Biochemist: What surface does this minibinder cover on its target, baseplate hub assembly protein gp28?

The target sequence is: MNLNLILPLKKVVLPISNKEVSIPKMGLKHYNILKDVKGPDENLKLLIDSICPNLSPAEVDFVSIHLLEFNGKIKSRKEIDGYTYDINDVYVCQRLEFQYQGNTFYFRPPGKFEQFLTVSDMLSKCLLRVNDEVKEINFLEMPAFVLKWANDIFTTLAIPGPNGPITGIGNIIGLFE

The starting binder, 63 residues long, is: MSRRLQFAIRLTAYLLFPEGYSRKDKERLIELVRRDVRVFREEGFEEFARAAQRFLEKLEAEQ

In silico complex, binder last:
Amino acid sequence: MNLNLILPLKKVVLPISNKEVSIPKMGLKHYNILKDVKGPDENLKLLIDSICPNLSPAEVDFVSIHLLEFNGKIKSRKEIDGYTYDINDVYVCQRLEFQYQGNTFYFRPPGKFEQFLTVSDMLSKCLLRVNDEVKEINFLEMPAFVLKWANDIFTTLAIPGPNGPITGIGNIIGLFE
Amino acid sequence: MSRRLQFAIRLTAYLLFPEGYSRKDKERLIELVRRDVRVFREEGFEEFARAAQRFLEKLEAEQ
Repeated sequence: MNLNLILPLKKVVLPISNKEVSIPKMGLKHYNILKDVKGPDENLKLLIDSICPNLSPAEVDFVSIHLLEFNGKIKSRKEIDGYTYDINDVYVCQRLEFQYQGNTFYFRPPGKFEQFLTVSDMLSKCLLRVNDEVKEINFLEMPAFVLKWANDIFTTLAIPGPNGPITGIGNIIGLFE
Repeated sequence: MSRRLQFAIRLTAYLLFPEGYSRKDKERLIELVRRDVRVFREEGFEEFARAAQRFLEKLEAEQ
């Protein structure tokens, strides 16, 4: 018997890969993963992998927000100052391409559990190419606005709002608390 | 840097199962989130800093 038949599931379609993922009501096996001695960061990684392996970092955040909602940890809809926010309007806003001085810099997403010493270290390790060339760039020699690139690379999710998008999984969670 | 950017993971893990955190675990989490707020502001990640500050206030109010 498939244990997934015992726990209620919500199906969602991932915005980048278009894969269908089944978000569970968490059962004892899921809470046991979160309680393991490995620590909360590794425990969450293992929990998300048990739901759907090989997610992109933005998809990890997308699954996380729906996992919170389906398990009643955040609301599905929230009215604030006459505007109604709906969790189903959350979308991936992550930017991975940037232009500077006529060049386009292309990045891969940093892994959710990938370790970096500095912003410059992250940008260097995630850089795929400049225009059509694989190049090494010393980001310490670039203007400080590359911190905005790093911020945009780390900002995976947004939701529409009355004064423009609200960005960042932490800010979105705060809306629905 | 990588540890600083694990804020979303800490937030999600706590919200999914706050009852799994002992008093000592919560005190450690508060210390980590205070550091996250400071670091995000120093590095200019204002949206992350605001989210971290909100989470810190929630944790401190629950003590």

Structural biologist: It covers a largely helical surface, where the target's hydrophobic Leu34, Leu44, Leu68, Phe154 and Ile173 lie among polar residues. The binder's first helix makes most of the contacts, and its third lies over target Gly170 and Asn171. All structures and binding effects here are computed, and none has been tested experimentally.

Biochemist: In the first round, does Met1→Phe + Leu16→Pro make it a better binder?

Structural biologist: No, it is predicted to be far worse. Binder Met1 originally touches target Phe116 and Phe154, while Leu16 sits against target Leu34, Leu67 and Leu68. The variant cannot be placed reliably on the target. Proline may disrupt the first helix, but the mutations are not separated.

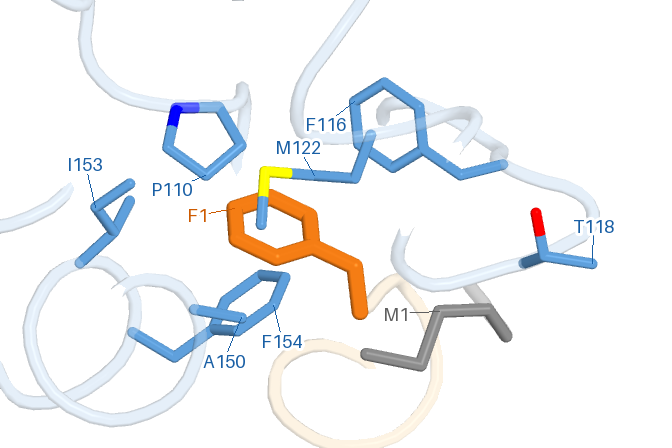
Met1→Phe is laid onto the earlier pose near target Phe116, Thr118 and Phe154, with the old side chain gray, the new one orange and target residues blue. Only one of the repeated predictions is pictured each time, with dashes for its possible hydrogen bonds; some don't hold up in repeat predictions, and the text doesn't count them.

Biochemist: Would switching to Gln6→Leu + Ala51→Phe improve our hit?

Structural biologist: No, the prediction is a setback. Binder position 6 goes from grazing target Asp41 and Lys112 to resting on Phe113. In the third helix, Phe51 reaches beyond target Gly170 to Gly174, but binder Arg54 loses its hydrogen bond to target Asn171. A ring may be too bulky where the helices approach closely.

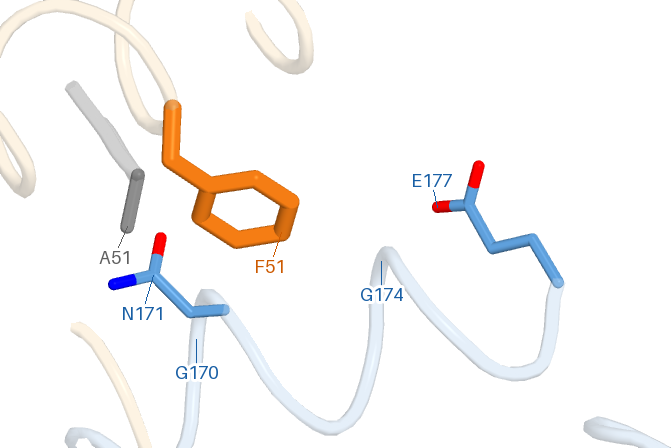
Ala51→Phe is shown with target Gly170, Asn171 and Gly174.

Biochemist: If we make Thr12→Tyr + Phe17→Val, do we lose affinity?

Structural biologist: Yes, predicted affinity falls sharply. In the first helix, Tyr12 keeps threonine's contact with target Leu44 and adds others, including a hydrogen bond to Asp61. In the following loop, Val17 loses phenylalanine's contact with target Lys35. Either an oversized tyrosine or the missing ring could be responsible.

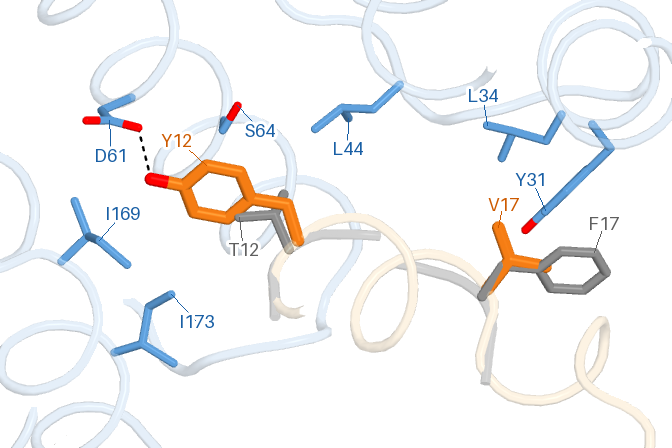
Thr12→Tyr + Phe17→Val is shown with target Tyr31, Leu34, Leu44 and Asp61.

Biochemist: Which binds more strongly, Phe17→Tyr + Arg54→Ser or the starting design?

Structural biologist: Neither; they look equivalent in the models, so the starting design stays. Tyr17 preserves the ring's contacts with target Tyr31, Leu34 and Lys35. Ser54 gives up the hydrogen bond to target Asn171, perhaps offset by a new salt bridge from binder Lys58 to target Glu177.

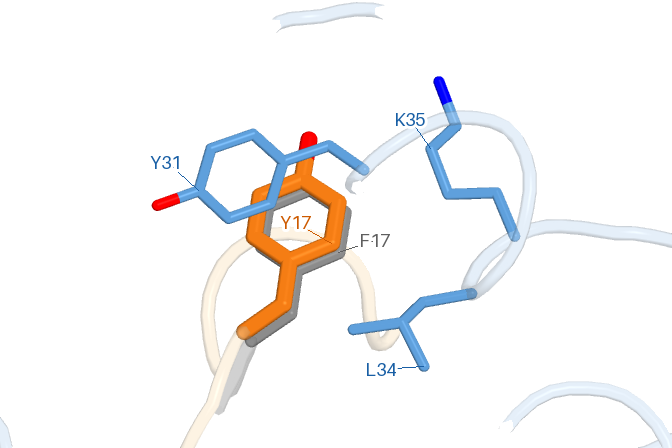
Phe17→Tyr is shown with target Tyr31, Leu34 and Lys35.

Biochemist: Suppose Ala13→Tyr is introduced. What happens to binding?

Structural biologist: It is predicted to improve, making this the best design so far. Alanine in the first helix scarcely reaches target Pro40 and Leu44. Tyrosine lies against target Leu34 and Pro40 and hydrogen bonds to the Leu34 backbone. Its ring probably fills unused space while its hydroxyl anchors it.

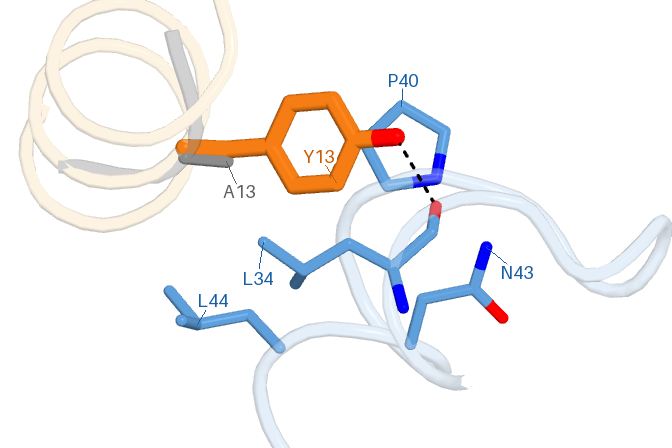
Ala13→Tyr is shown with target Leu34, Pro40 and Leu44.

Biochemist: With Tyr13 carried forward, does Phe17→Ile make a better binder?

Structural biologist: No, a much worse one in the prediction. Phenylalanine spans target Tyr31, Leu34 and Lys35, whereas isoleucine only brushes Leu34. Both are hydrophobic, so this patch seems to need the reach and flat face of a ring.

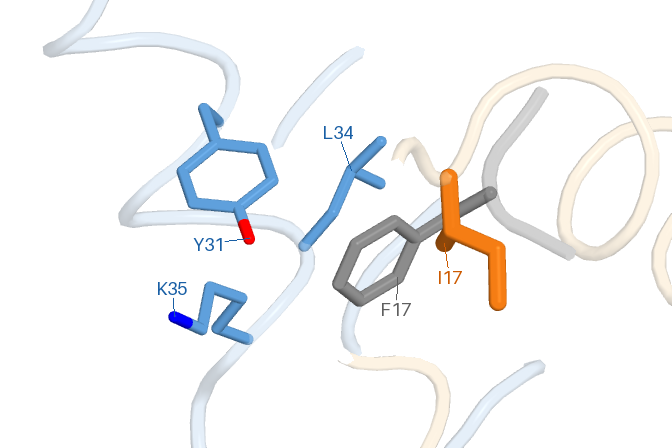
Phe17→Ile is shown with target Tyr31, Leu34 and Lys35.

Biochemist: Would swapping the best design so far for the Ala51→Tyr variant help?

Structural biologist: No, it is a large computed setback. Like alanine, tyrosine contacts target Gly170, but binder Arg54 loses its hydrogen bond to target Asn171, as it does with Phe51. Glycine lets a neighboring helix come close, and a large side chain probably disturbs that fit.

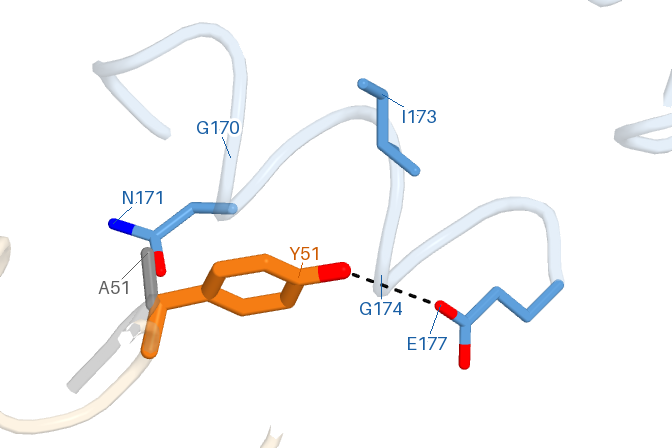
Ala51→Tyr is shown with target Gly170, Asn171 and Gly174.

Biochemist: If we make Met1→Gln + Leu5→Phe, do we lose affinity?

Structural biologist: No, we are predicted to gain it, and both mutations carry forward. Gln1 sheds most of methionine's contacts. In the first helix, Leu5 leans on target Phe154, while Phe5 also reaches Pro57, Pro110, Gly111, Lys112 and Thr156. That broader packing may explain the gain, though the mutations arrive together.

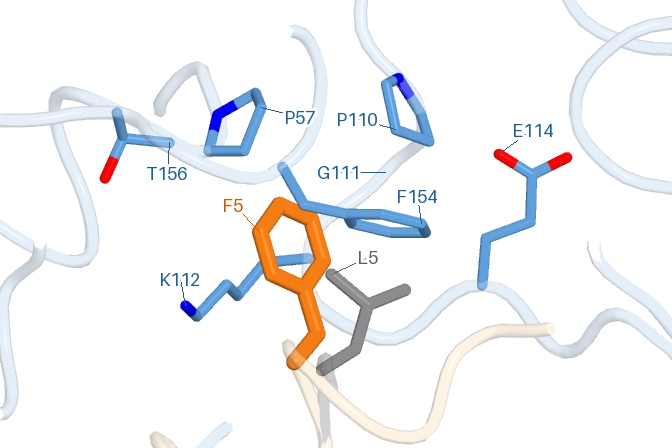
Leu5→Phe is shown with target Pro57, Pro110, Lys112 and Phe154.

Biochemist: How does Ser2→Ala + Thr12→Pro rank against the best design so far?

Structural biologist: The existing design is expected to bind more strongly. Ala2 trades serine's glancing contacts for one with target Gln115, but Pro12 loosens threonine's contact with target Leu44. Proline lacks the backbone hydrogen needed in mid-helix, which makes it the likelier cause.

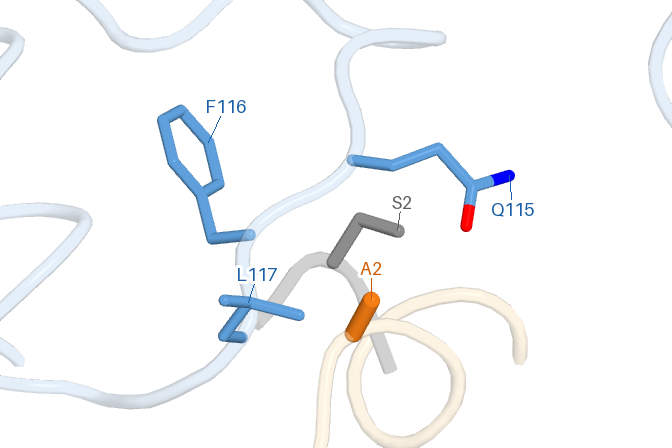
Ser2→Ala is shown near target Gln115 and Phe116, with the old binder laid onto the new pose.

Biochemist: What would happen to binding with Leu15→Met + Leu16→Val?

Structural biologist: It would probably weaken, according to the models. In the first helix, Met15 keeps leucine's contacts with target Leu68 and Ile173 and adds Glu177. Val16 still meets target Met26 but loses Leu67 and Leu68, suggesting it is too short for this hydrophobic patch.

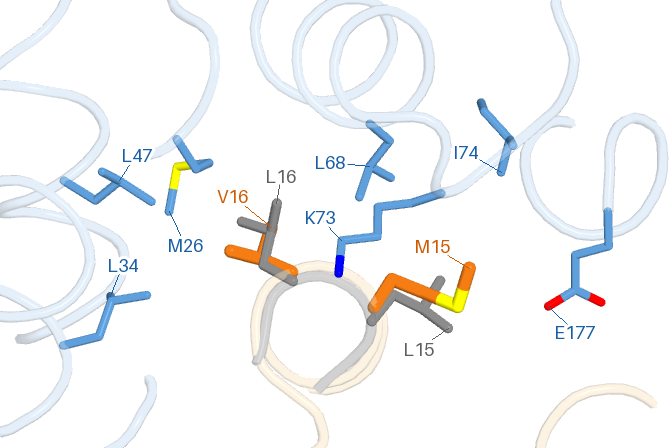
Leu15→Met + Leu16→Val is shown with target Met26, Leu68 and Glu177.

Biochemist: Does Tyr21→Phe make a better binder?

Structural biologist: No, it is predicted to be no different, and it is not kept. Neither side chain at this binder loop position makes lasting contact with the target, so the hydroxyl probably matters little.

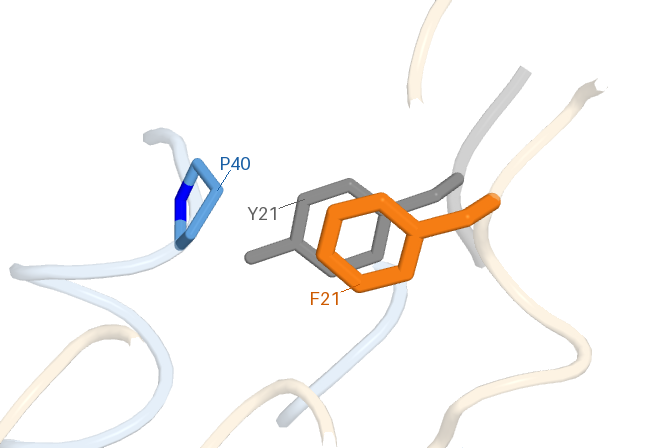
Tyr21→Phe is shown with target Pro40.

Biochemist: Would moving to Phe5→Leu + Phe48→Tyr improve our hit?

Structural biologist: No, the computed change is lateral, so neither is adopted. Leu5 retains only the contact with target Lys112. In the third helix, position 48 shifts from target Asn151 and Phe154 to Gly170 and Asn171, and binder Tyr13 gains a hydrogen bond to target Asn43. These gains may compensate, or Phe5 may matter less than its contacts suggest.

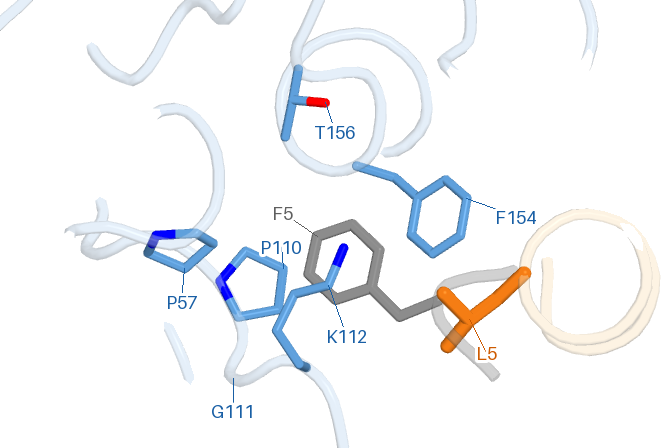
Phe5→Leu is shown with target Pro110, Lys112 and Phe154.

Biochemist: Do we lose affinity with Ile9→Arg + Glu43→Tyr?

Structural biologist: No, predicted affinity holds about level, and the design stays unchanged. Like isoleucine, Arg9 in the first helix lies against target Asp41, Leu44 and Phe113, and it adds a salt bridge to Asp41. In the second helix, Tyr43 settles on target Val119 and Leu147, where glutamate hardly touches. The added contacts do not explain the flat result.

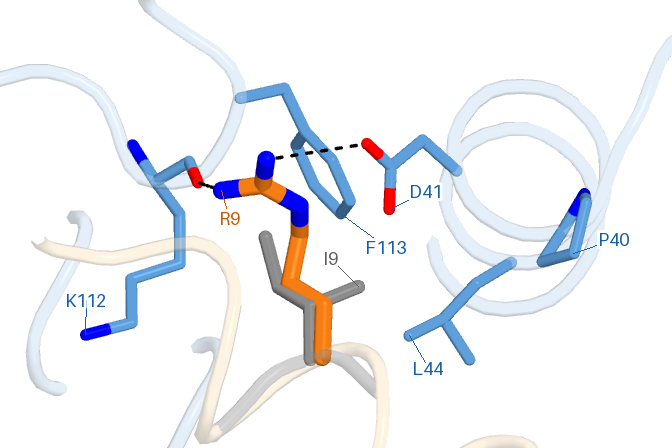
Ile9→Arg is shown with target Asp41, Leu44, Lys112 and Phe113.

Biochemist: Rank Leu16→Val alone against the best design so far. Which is stronger?

Structural biologist: The leucine design, by a wide predicted margin. Valine keeps target Met26 and Leu68 but loses Leu67, and binder Phe45 and Phe48 lose contacts too. Its shorter reach and lower helix preference may both count.

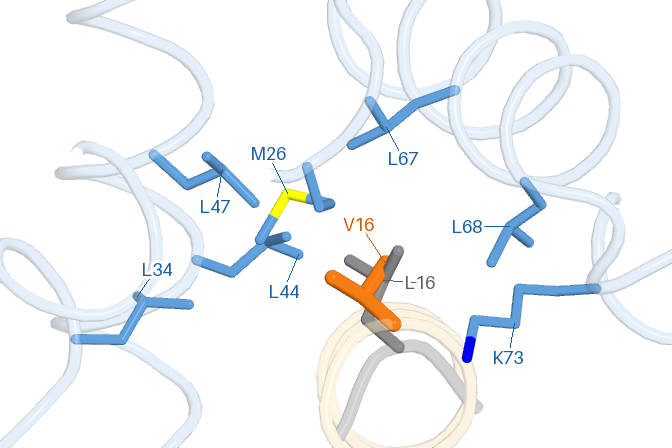
Leu16→Val is shown with target Met26, Leu67 and Leu68.

Biochemist: Suppose this round introduces Leu16→His + Ala51→Asp. What happens?

Structural biologist: Binding is expected to weaken greatly. Leu16 normally meets target Met26, Leu67 and Leu68, and Ala51 meets target Gly170 and Asn171. The variant has no dependable modeled placement. Burying polar or charged groups at either site could be costly.

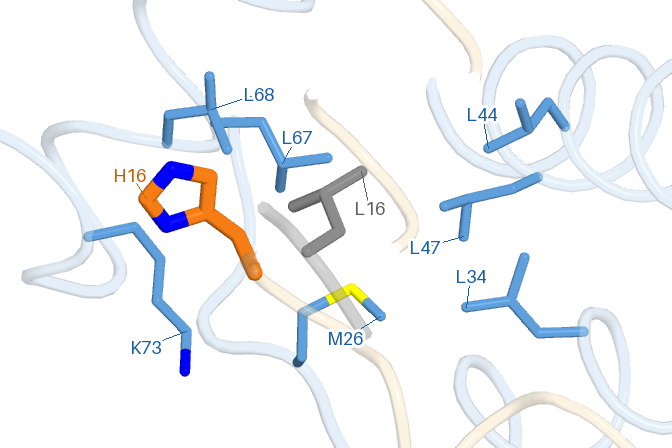
Leu16→His is shown with target Met26, Leu67 and Leu68.

Biochemist: Does Thr12→Ile + Phe48→Val make a better binder?

Structural biologist: Yes, the predictions say so, and both are kept. Ile12 retains target Leu44 and adds Ser64 and Ile169, plausibly because it keeps threonine's branching while offering more hydrocarbon. Val48 lets go of target Asn151 and Phe154, while binder Arg4 gains a hydrogen bond to target Thr155. Neither mutation can take sole credit.

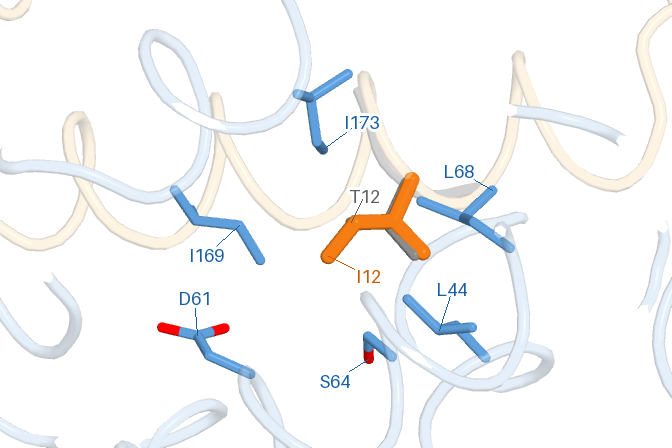
Thr12→Ile is shown with target Leu44, Ser64 and Ile169.

Biochemist: Would switching to Gln1→Leu + Phe17→Ile be an improvement?

Structural biologist: No, it is a large predicted setback. Leu1 only skims the area around target Val119 and Phe154, where glutamine now rests. Ile17 keeps target Leu34 but loses Tyr31 and Lys35. Given its earlier effect alone, it is the probable cause.

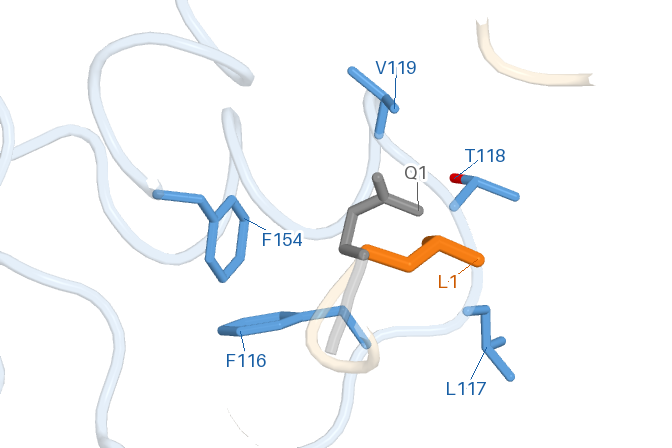
Gln1→Leu is shown with target Phe116, Val119 and Phe154.

Biochemist: Which design is best overall?

Structural biologist: The one carrying Met1→Gln + Leu5→Phe + Thr12→Ile + Ala13→Tyr + Phe48→Val, which is predicted to bind far better than the start.

Its sequence is: QSRRFQFAIRLIYYLLFPEGYSRKDKERLIELVRRDVRVFREEGFEEVARAAQRFLEKLEAEQ

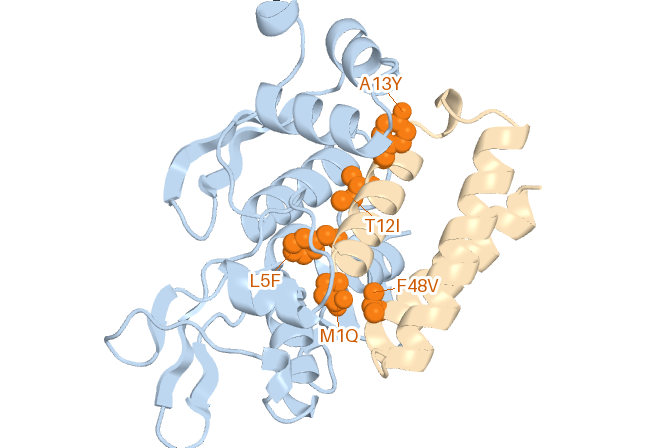
The final complex has the target in pale blue and the binder in pale orange, with side chains that differ from the start as orange spheres.

Biochemist: So what does this target want from a binder?

Structural biologist: The predictions favor a first helix with a hydrophobic face, followed by an aromatic loop residue. The clearest preferences are binder Tyr13 against target Leu34 and Pro40, Leu16 against target Leu67 and Leu68, and phenylalanine or tyrosine at 17 against target Tyr31, Leu34 and Lys35. In the third helix, they favor small Ala51 opposite target Gly170.

Binder Phe5 and Ile12 broaden the packing, though their support comes from paired mutations. Binder positions 9, 21 and 48 appear more tolerant. The models argue against proline within the first helix, valine or histidine at 16, branched aliphatic residues at 17, and rings or aspartate at 51. Extra contacts, even a salt bridge, do not by themselves ensure better predicted binding.